# Fitting a minibinder to a ribonuclease P protein

A phenylalanine is the only aromatic residue in this site on the ribonuclease P protein component from Rhodospirillales. It sits on a helix beside strands bearing valines and isoleucines, in a surface rich in lysine and arginine. The binder is a 65-residue miniprotein that meets this surface with two helices and nearby loops. All structures and binding effects described here are computed, and none has been checked by experiment.

Target: MARKNENQLLNTIKKRADFLKASKTRCKYVAPSLIVQSREHTSDEIKIIGSLSSRVGFTVSKKVGNSVVRNRVKRRLRAAARSLMPKYSMPNHDIVIIGRKKAVEKTFTEISIDLKKALLNLSHQ

Starting binder: MNKEELLDIYLAYFEGGKESVEELAEIFLKTTEGESKELQKEVLKEIEDMPEEVRKKIEKAIEEQ

Predicted starting complex, target first:
């Protein structure tokens, strides 16, 4: 059975410990609505996760607002990632997409442009 | 990076008390790595709910840089 839509599934970071490893990386891109951090998998991680795997995590700064506001931002970030990552994936990386306060007010198109720029920038490092 | 960007990163990774003192301090120091001591101290001041143990550990590490 062939898939009809390449952006249906994201491979997500499941463990909090792996999430937090991304917080410690110097590889990051700052945009108005979001920040993206990336972390390359180690050789040992590739053995467990699989070669060429790209995993994504989502979080939102507590400065953005209450849980309702942050969950809405997170959902919009997931939608943008589903649309972009089939083409702009980062093999052998974990990436974390951090929602910023401006994401509350920006359009989905503006958020998607910010994310595309981040993925392109980080993939060339 | 500026203060607002560093705060956005730091405040995005925590879920109220699940992290150890060592984790909270390490993430702060890695998030602000390469920034001036003044900027690190300014960011630290903006974090109102930081446990005192964590704050002291970070302050000591900043002075030792």
């Amino acid at each position: 059975m062939a898939r009809k839509n390449e952006n249906q599934l994201l491979n997500t970071i499941k463990k909090r410990a792996d999430f937090l490893k991304a917080s410690k990386t110097r590889c990051k891109y700052v945009a108005p609505s979001l920040i993206v951090q990336s972390r390359e998998h180690t050789s040992d991680e590739i053995k467990i996760i699989g070669s060429l795997s790209s995993r994504v995590g989502f979080t939102v700064s507590k400065k953005v607002g209450n849980s309702v506001v942050r969950n809405r931002v997170k959902r919009r970030l997931r939608a943008a990632a589903r649309s972009l990552m089939p083409k702009y994936s980062m093999p052998n990386h974990d990436i974390v997409i951090i929602g910023r306060k401006k994401a509350v007010e920006k359009t989905f198109t503006e958020i998607s442009i910010d994310l595309k720029k981040a993925l392109l920038n980080l993939s060339h490092q | 990076m500026n203060k607002e960007e560093l705060l956005d990163i730091y405040l995005a990774y925590f879920e109220g008390g699940k992290e150890s003192v060592e984790e909270l301090a390490e993430i702060f120091l890695k998030t602000t790595e390469g920034e001036s001591k003044e900027l690190q101290k300014e960011v630290l001041k903006e974090i109102e709910d930081m446990p005192e143990e964590v704050r002291k550990k970070i302050e000591k590490a900043i002075e030792e840089q």

Each variant is made from the running best and compared with it. Target residues are labeled as such, and all others belong to the binder.

## L11->M/A12->P

In the first helix, L11 packs against target K63 and shares a backbone hydrogen bond with target K62. A12 touches target S61 and I98, and its backbone bonds to target T59. The pair is predicted to strengthen binding and becomes the running best.

M11 still meets target K63 and P12 rests on target T59 and S61, but both backbone bonds disappear. E15 gains hydrogen bonds to target S61 and the backbone of target K62. Proline may reshape the helix to allow this, though the two edits cannot be separated.

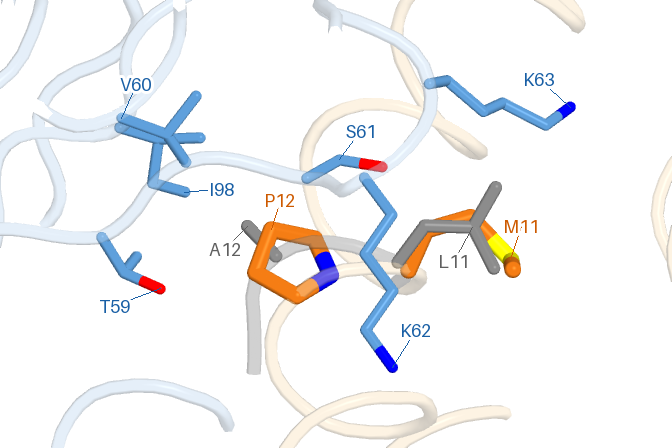
L11->M/A12->P near target T59, S61, K62 and K63, with old side chains gray, new ones orange and target residues blue. These views use one predicted model apiece and draw its polar contacts as dashes; the description keeps to bonds found in a majority of the models.

## D8->E/K30->M

D8, in the first helix, forms a salt bridge with target R100, while K30, in the second, lies against target K24. The variant is predicted to be harmful. E8 keeps the bridge and M30 keeps the packing, so the contacts leave the loss unexplained.

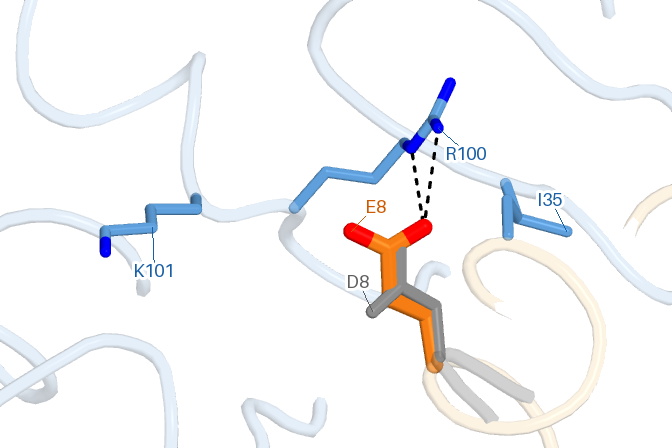
D8->E beside target I35, R100 and K101.

## E33->Q

The loop residue E33 pairs with target R26. Replacing it is predicted to weaken binding greatly, and no reliable complex emerges. Glutamine has nearly the shape of glutamate but no charge, which suggests that the charge is what counts here.

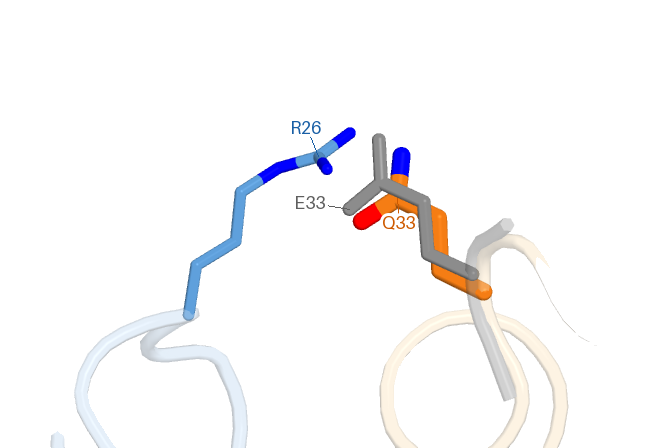
E33->Q beside target R26.

## I27->K/K30->E

I27 and K30 both lean on target K24 from the second helix. This combination is predicted to be very harmful, leaving the binder's placement uncertain. Lysine at 27 may be repelled by target K24, although E30 could share the blame.

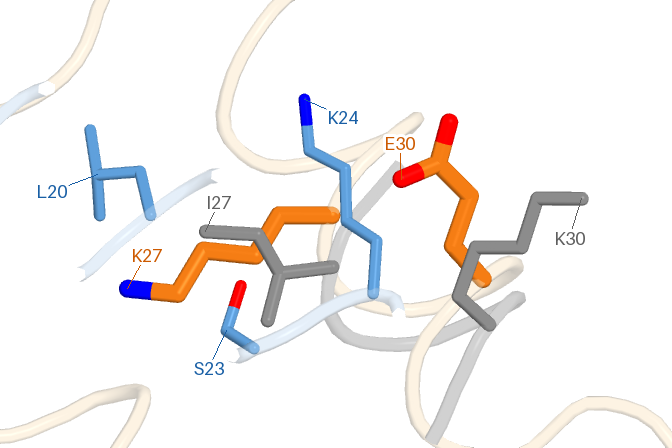
I27->K/K30->E overlaid near target L20, S23 and K24.

## Y10->F

Y10, in the first helix, has no lasting contact with the target. Removing its hydroxyl is predicted to weaken binding. F10 makes no steady contact either, so the interface offers no explanation.

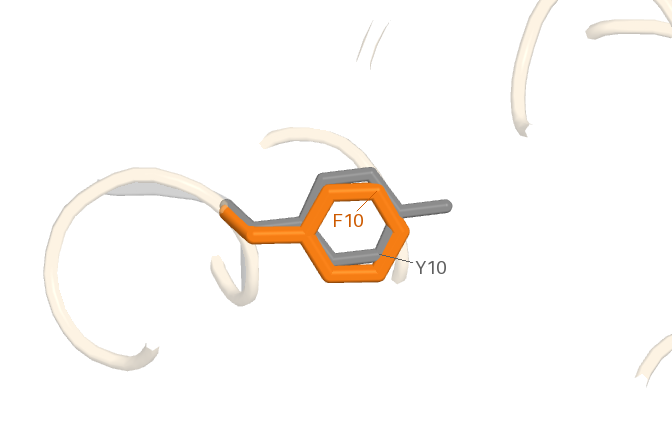
Y10->F, with no target residue close enough to draw.

## E4->R/E19->K

E4, early in the first helix, grazes target R100. E19, in a loop, touches target L20 and forms a salt bridge with target R16. The predicted harm is large, and the model finds no dependable pose. Two acids become bases near target arginines, making repulsion a likely cause.

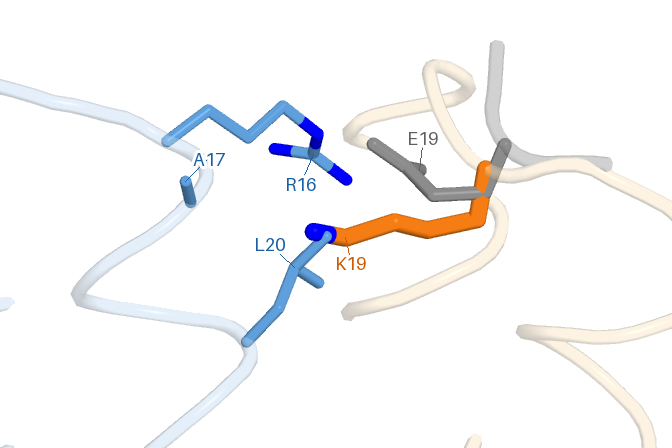
E19->K overlaid near target R16 and L20.

## E5->M/E26->G

E5 rests on target V30 from the first helix, and E26 forms a salt bridge with target K24 from the second. Together the edits are predicted to be harmful. M5 still covers the valine, whereas G26 loses contact. The missing bridge, or glycine's tendency to loosen a helix, could account for this.

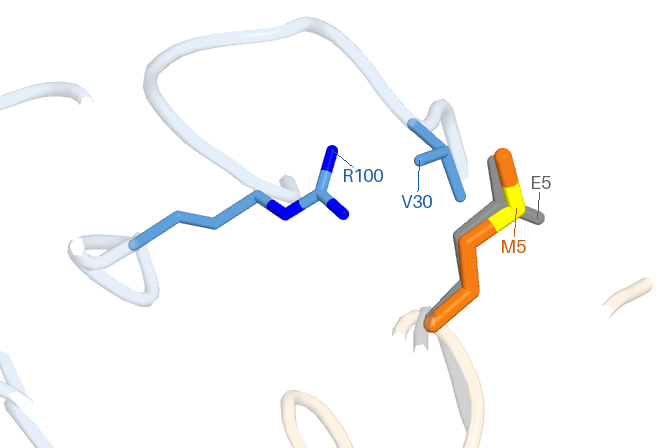
E5->M beside target V30 and R100.

## E15->F/I27->L

E15 hydrogen-bonds to target S61 and the backbone of target K62, and I27 packs against target K24. Binding is predicted to weaken sharply, with no convincing complex. Phenylalanine cannot replace those hydrogen bonds, though leucine's different branching may also matter.

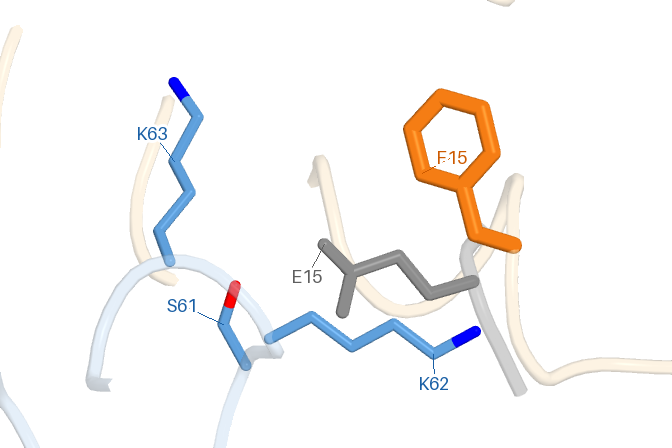
E15->F overlaid near target S61, K62 and K63.

## D8->S/E26->K

D8 and E26 form salt bridges with target R100 and K24, respectively. The variant is predicted to be very harmful and has no well-defined pose. Neither replacement can form such a bridge, and K26 probably brings like charges together.

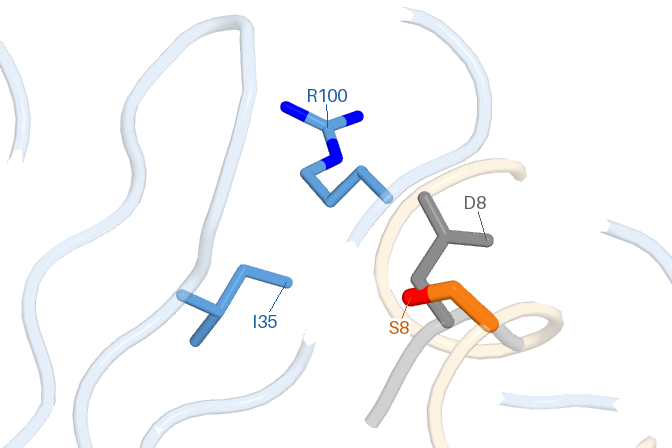
D8->S overlaid near target I35 and R100.

## E5->R

E5 packs on target V30 without forming a salt bridge. Arginine here is predicted to weaken binding severely, and the binder cannot be placed reliably. With target R100 nearby, a positive charge seems unwelcome even beside a nonpolar contact.

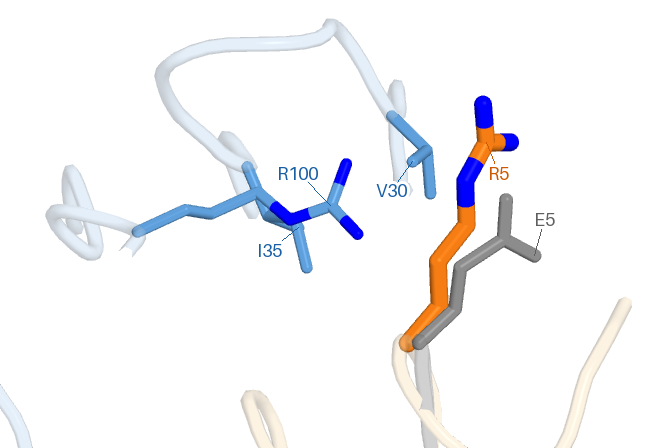
E5->R overlaid near target V30, I35 and R100.

## Y10->F/G16->Q

Y10 has no steady target contact, and G16, at the end of the first helix, only brushes target R16. The pair is predicted to strengthen binding greatly and becomes the running best.

F10 stays clear of the target, while Q16 lightly touches target R16 and T59. K18 gains contact with target R16 and I27 with target S23, but Y13 loses its backbone bond to target R16. Since Y10->F alone was unfavorable, the gain appears to depend on Q16, which may steady the helix better than glycine.

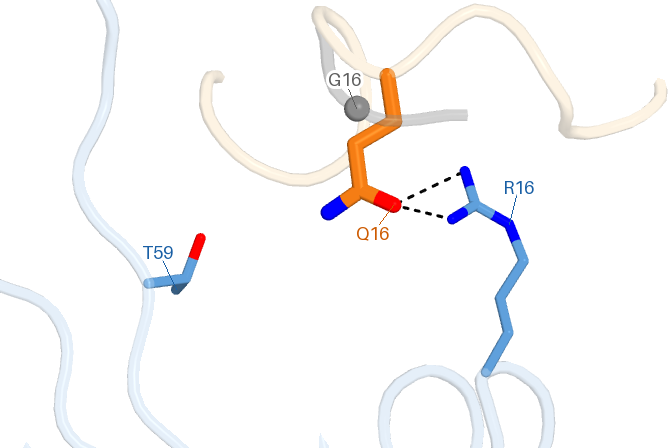
G16->Q beside target R16 and T59.

## E5->K/I27->L

E5 lies on target V30, and I27 now touches target S23 and K24. A large weakening of binding is predicted. The binder adopts another pose, in which neither new residue keeps a steady contact. This fits the earlier result with arginine at 5, although L27 has also appeared in an unfavorable pair.

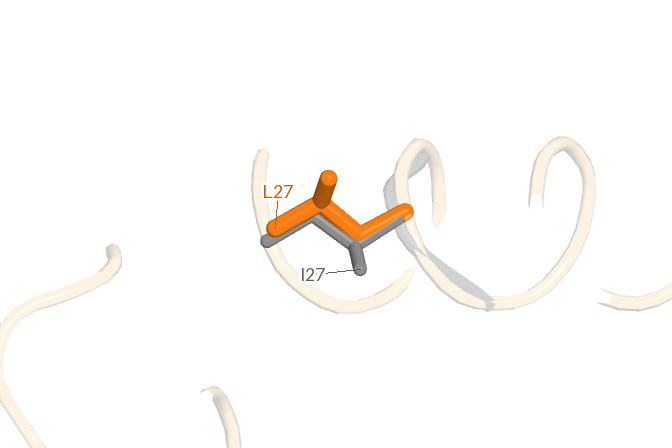
I27->L in superposed binders, with no target residue close enough to draw.

## Y13->R/K30->A

Y13, in the first helix, packs on target S23 and hydrogen-bonds to target Q37, while K30 touches target K24. These edits are predicted to be very harmful.

The binder docks differently, with A30 at target T59 and I98. R13 bonds to target Q37 and the backbone of target S23 and T25, but sits close to the positive target K28. The new hydrogen bonds may be poor compensation for that repulsion and the lost ring.

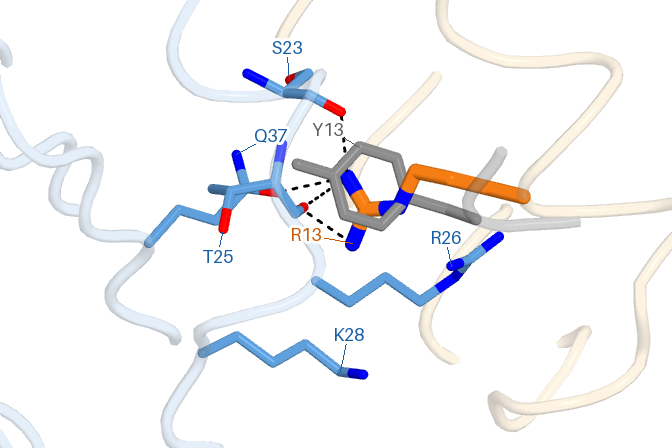
Y13->R in superposed binders, near target S23, T25, K28 and Q37.

## D8->S/E19->N

D8 now bridges target K63 and R100, while E19 pairs with target R16 and touches target L20. The substitutions are predicted to weaken binding greatly. In the altered pose, the backbone of S8 bonds to target K116, outside the original site, and N19 has no steady partner. Losing the anchor at 8 is a plausible cause, but neither edit is isolated.

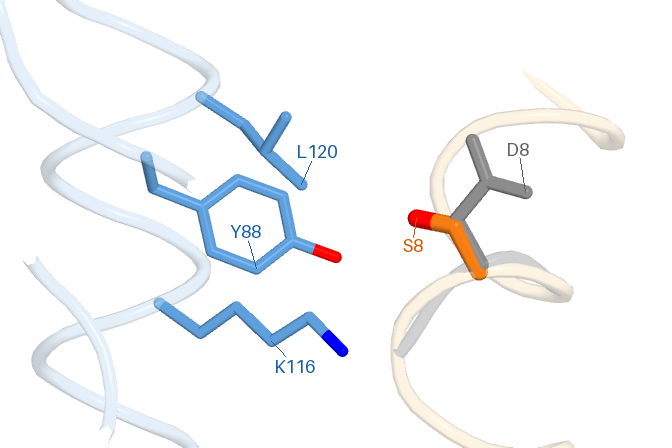
D8->S in superposed binders, near target Y88, K116 and L120.

## E15->N/K30->E

E15 holds target S61 and K62 through hydrogen bonds, and K30 rests on target K24. The variant is predicted to be very harmful, yielding no trustworthy pose. Asparagine may be too short to keep those bonds. However, E30 was also part of an earlier large loss, so either edit could be responsible.

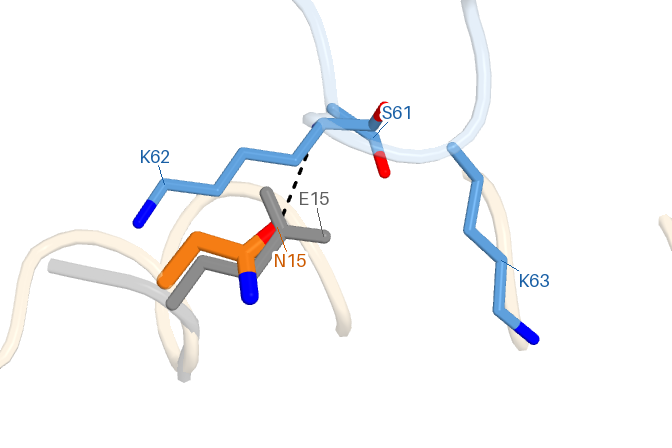
E15->N beside target S61, K62 and K63.

## E19->T

E19 forms a salt bridge with target R16 and packs against target L20. Threonine is predicted to be helpful, and this variant becomes the running best. T19 hydrogen-bonds to target R16, giving up both the bridge and the leucine contact. A compact side chain may suit this loop better, and the earlier losses with K19 and N19 evidently do not mean that an acid is required.

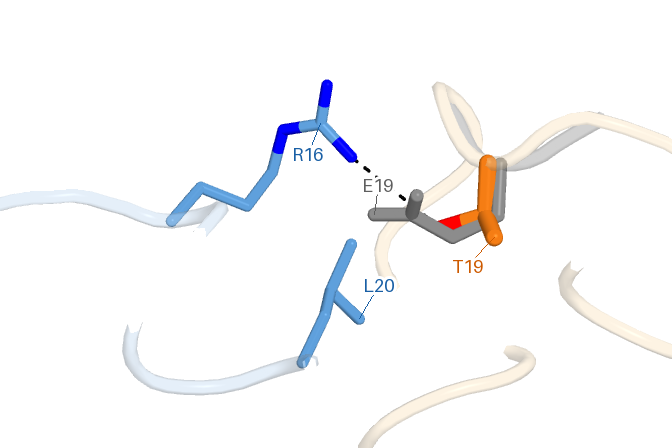
E19->T beside target R16 and L20.

## Y13->F/K18->D

Y13 packs on target F19 and S23 and hydrogen-bonds to target Q37. The loop residue K18 has only a glancing contact with target R16. The pair is predicted to weaken binding.

F13 packs on target F19, L20 and S23 but loses target Q37, while D18 gains a salt bridge with target R16. The tyrosine hydroxyl may be worth more than the new bridge, although the edits were not tried separately.

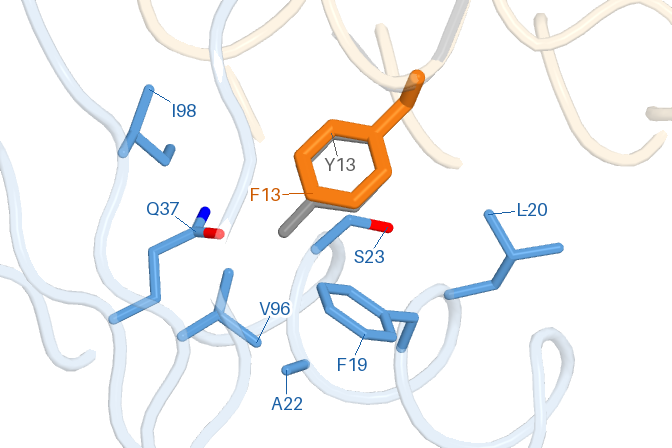
Y13->F among target F19, L20, S23 and Q37.

## The resulting design

The best design overall carries Y10->F/L11->M/A12->P/G16->Q/E19->T. It is predicted to bind far more strongly than the starting binder, and its interface is modeled with confidence.

Final binder: MNKEELLDIFMPYFEQGKTSVEELAEIFLKTTEGESKELQKEVLKEIEDMPEEVRKKIEKAIEEQ

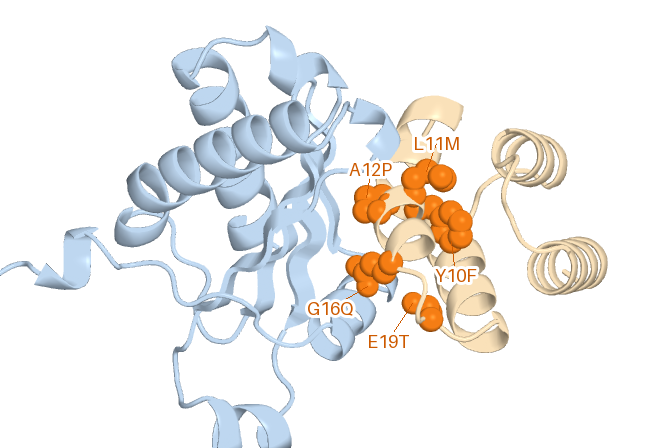
The whole final complex, with the target pale blue, the binder pale orange and side chains that differ from the start as orange spheres.

## What this target wants

The predictions favor acids facing the target's basic residues: D8 at target R100, E23 and E26 at target K24, and E33 at target R26. The evidence is clearest for E33, which was edited alone. They also favor E15 for its hydrogen bonds to target S61 and K62, and a small polar T19 at target R16.

Between these contacts, the favored design packs Y13 against target F19, with its hydroxyl bonded to target Q37. Nonpolar I9 meets target K28 and I35, and I27 meets target S23 and K24. M11 with P12 is preferred along target T59 to K63, as is glutamine over glycine at 16, at least alongside F10.

The models argue against positive charge at position 5 and, less directly, at 4, 13, 19, 26 and 27. Adding negative charge is no general remedy, since every variant carrying D18 or a replacement for K30 is predicted to bind more weakly. Acids appear most useful where they already reach a specific partner on the target.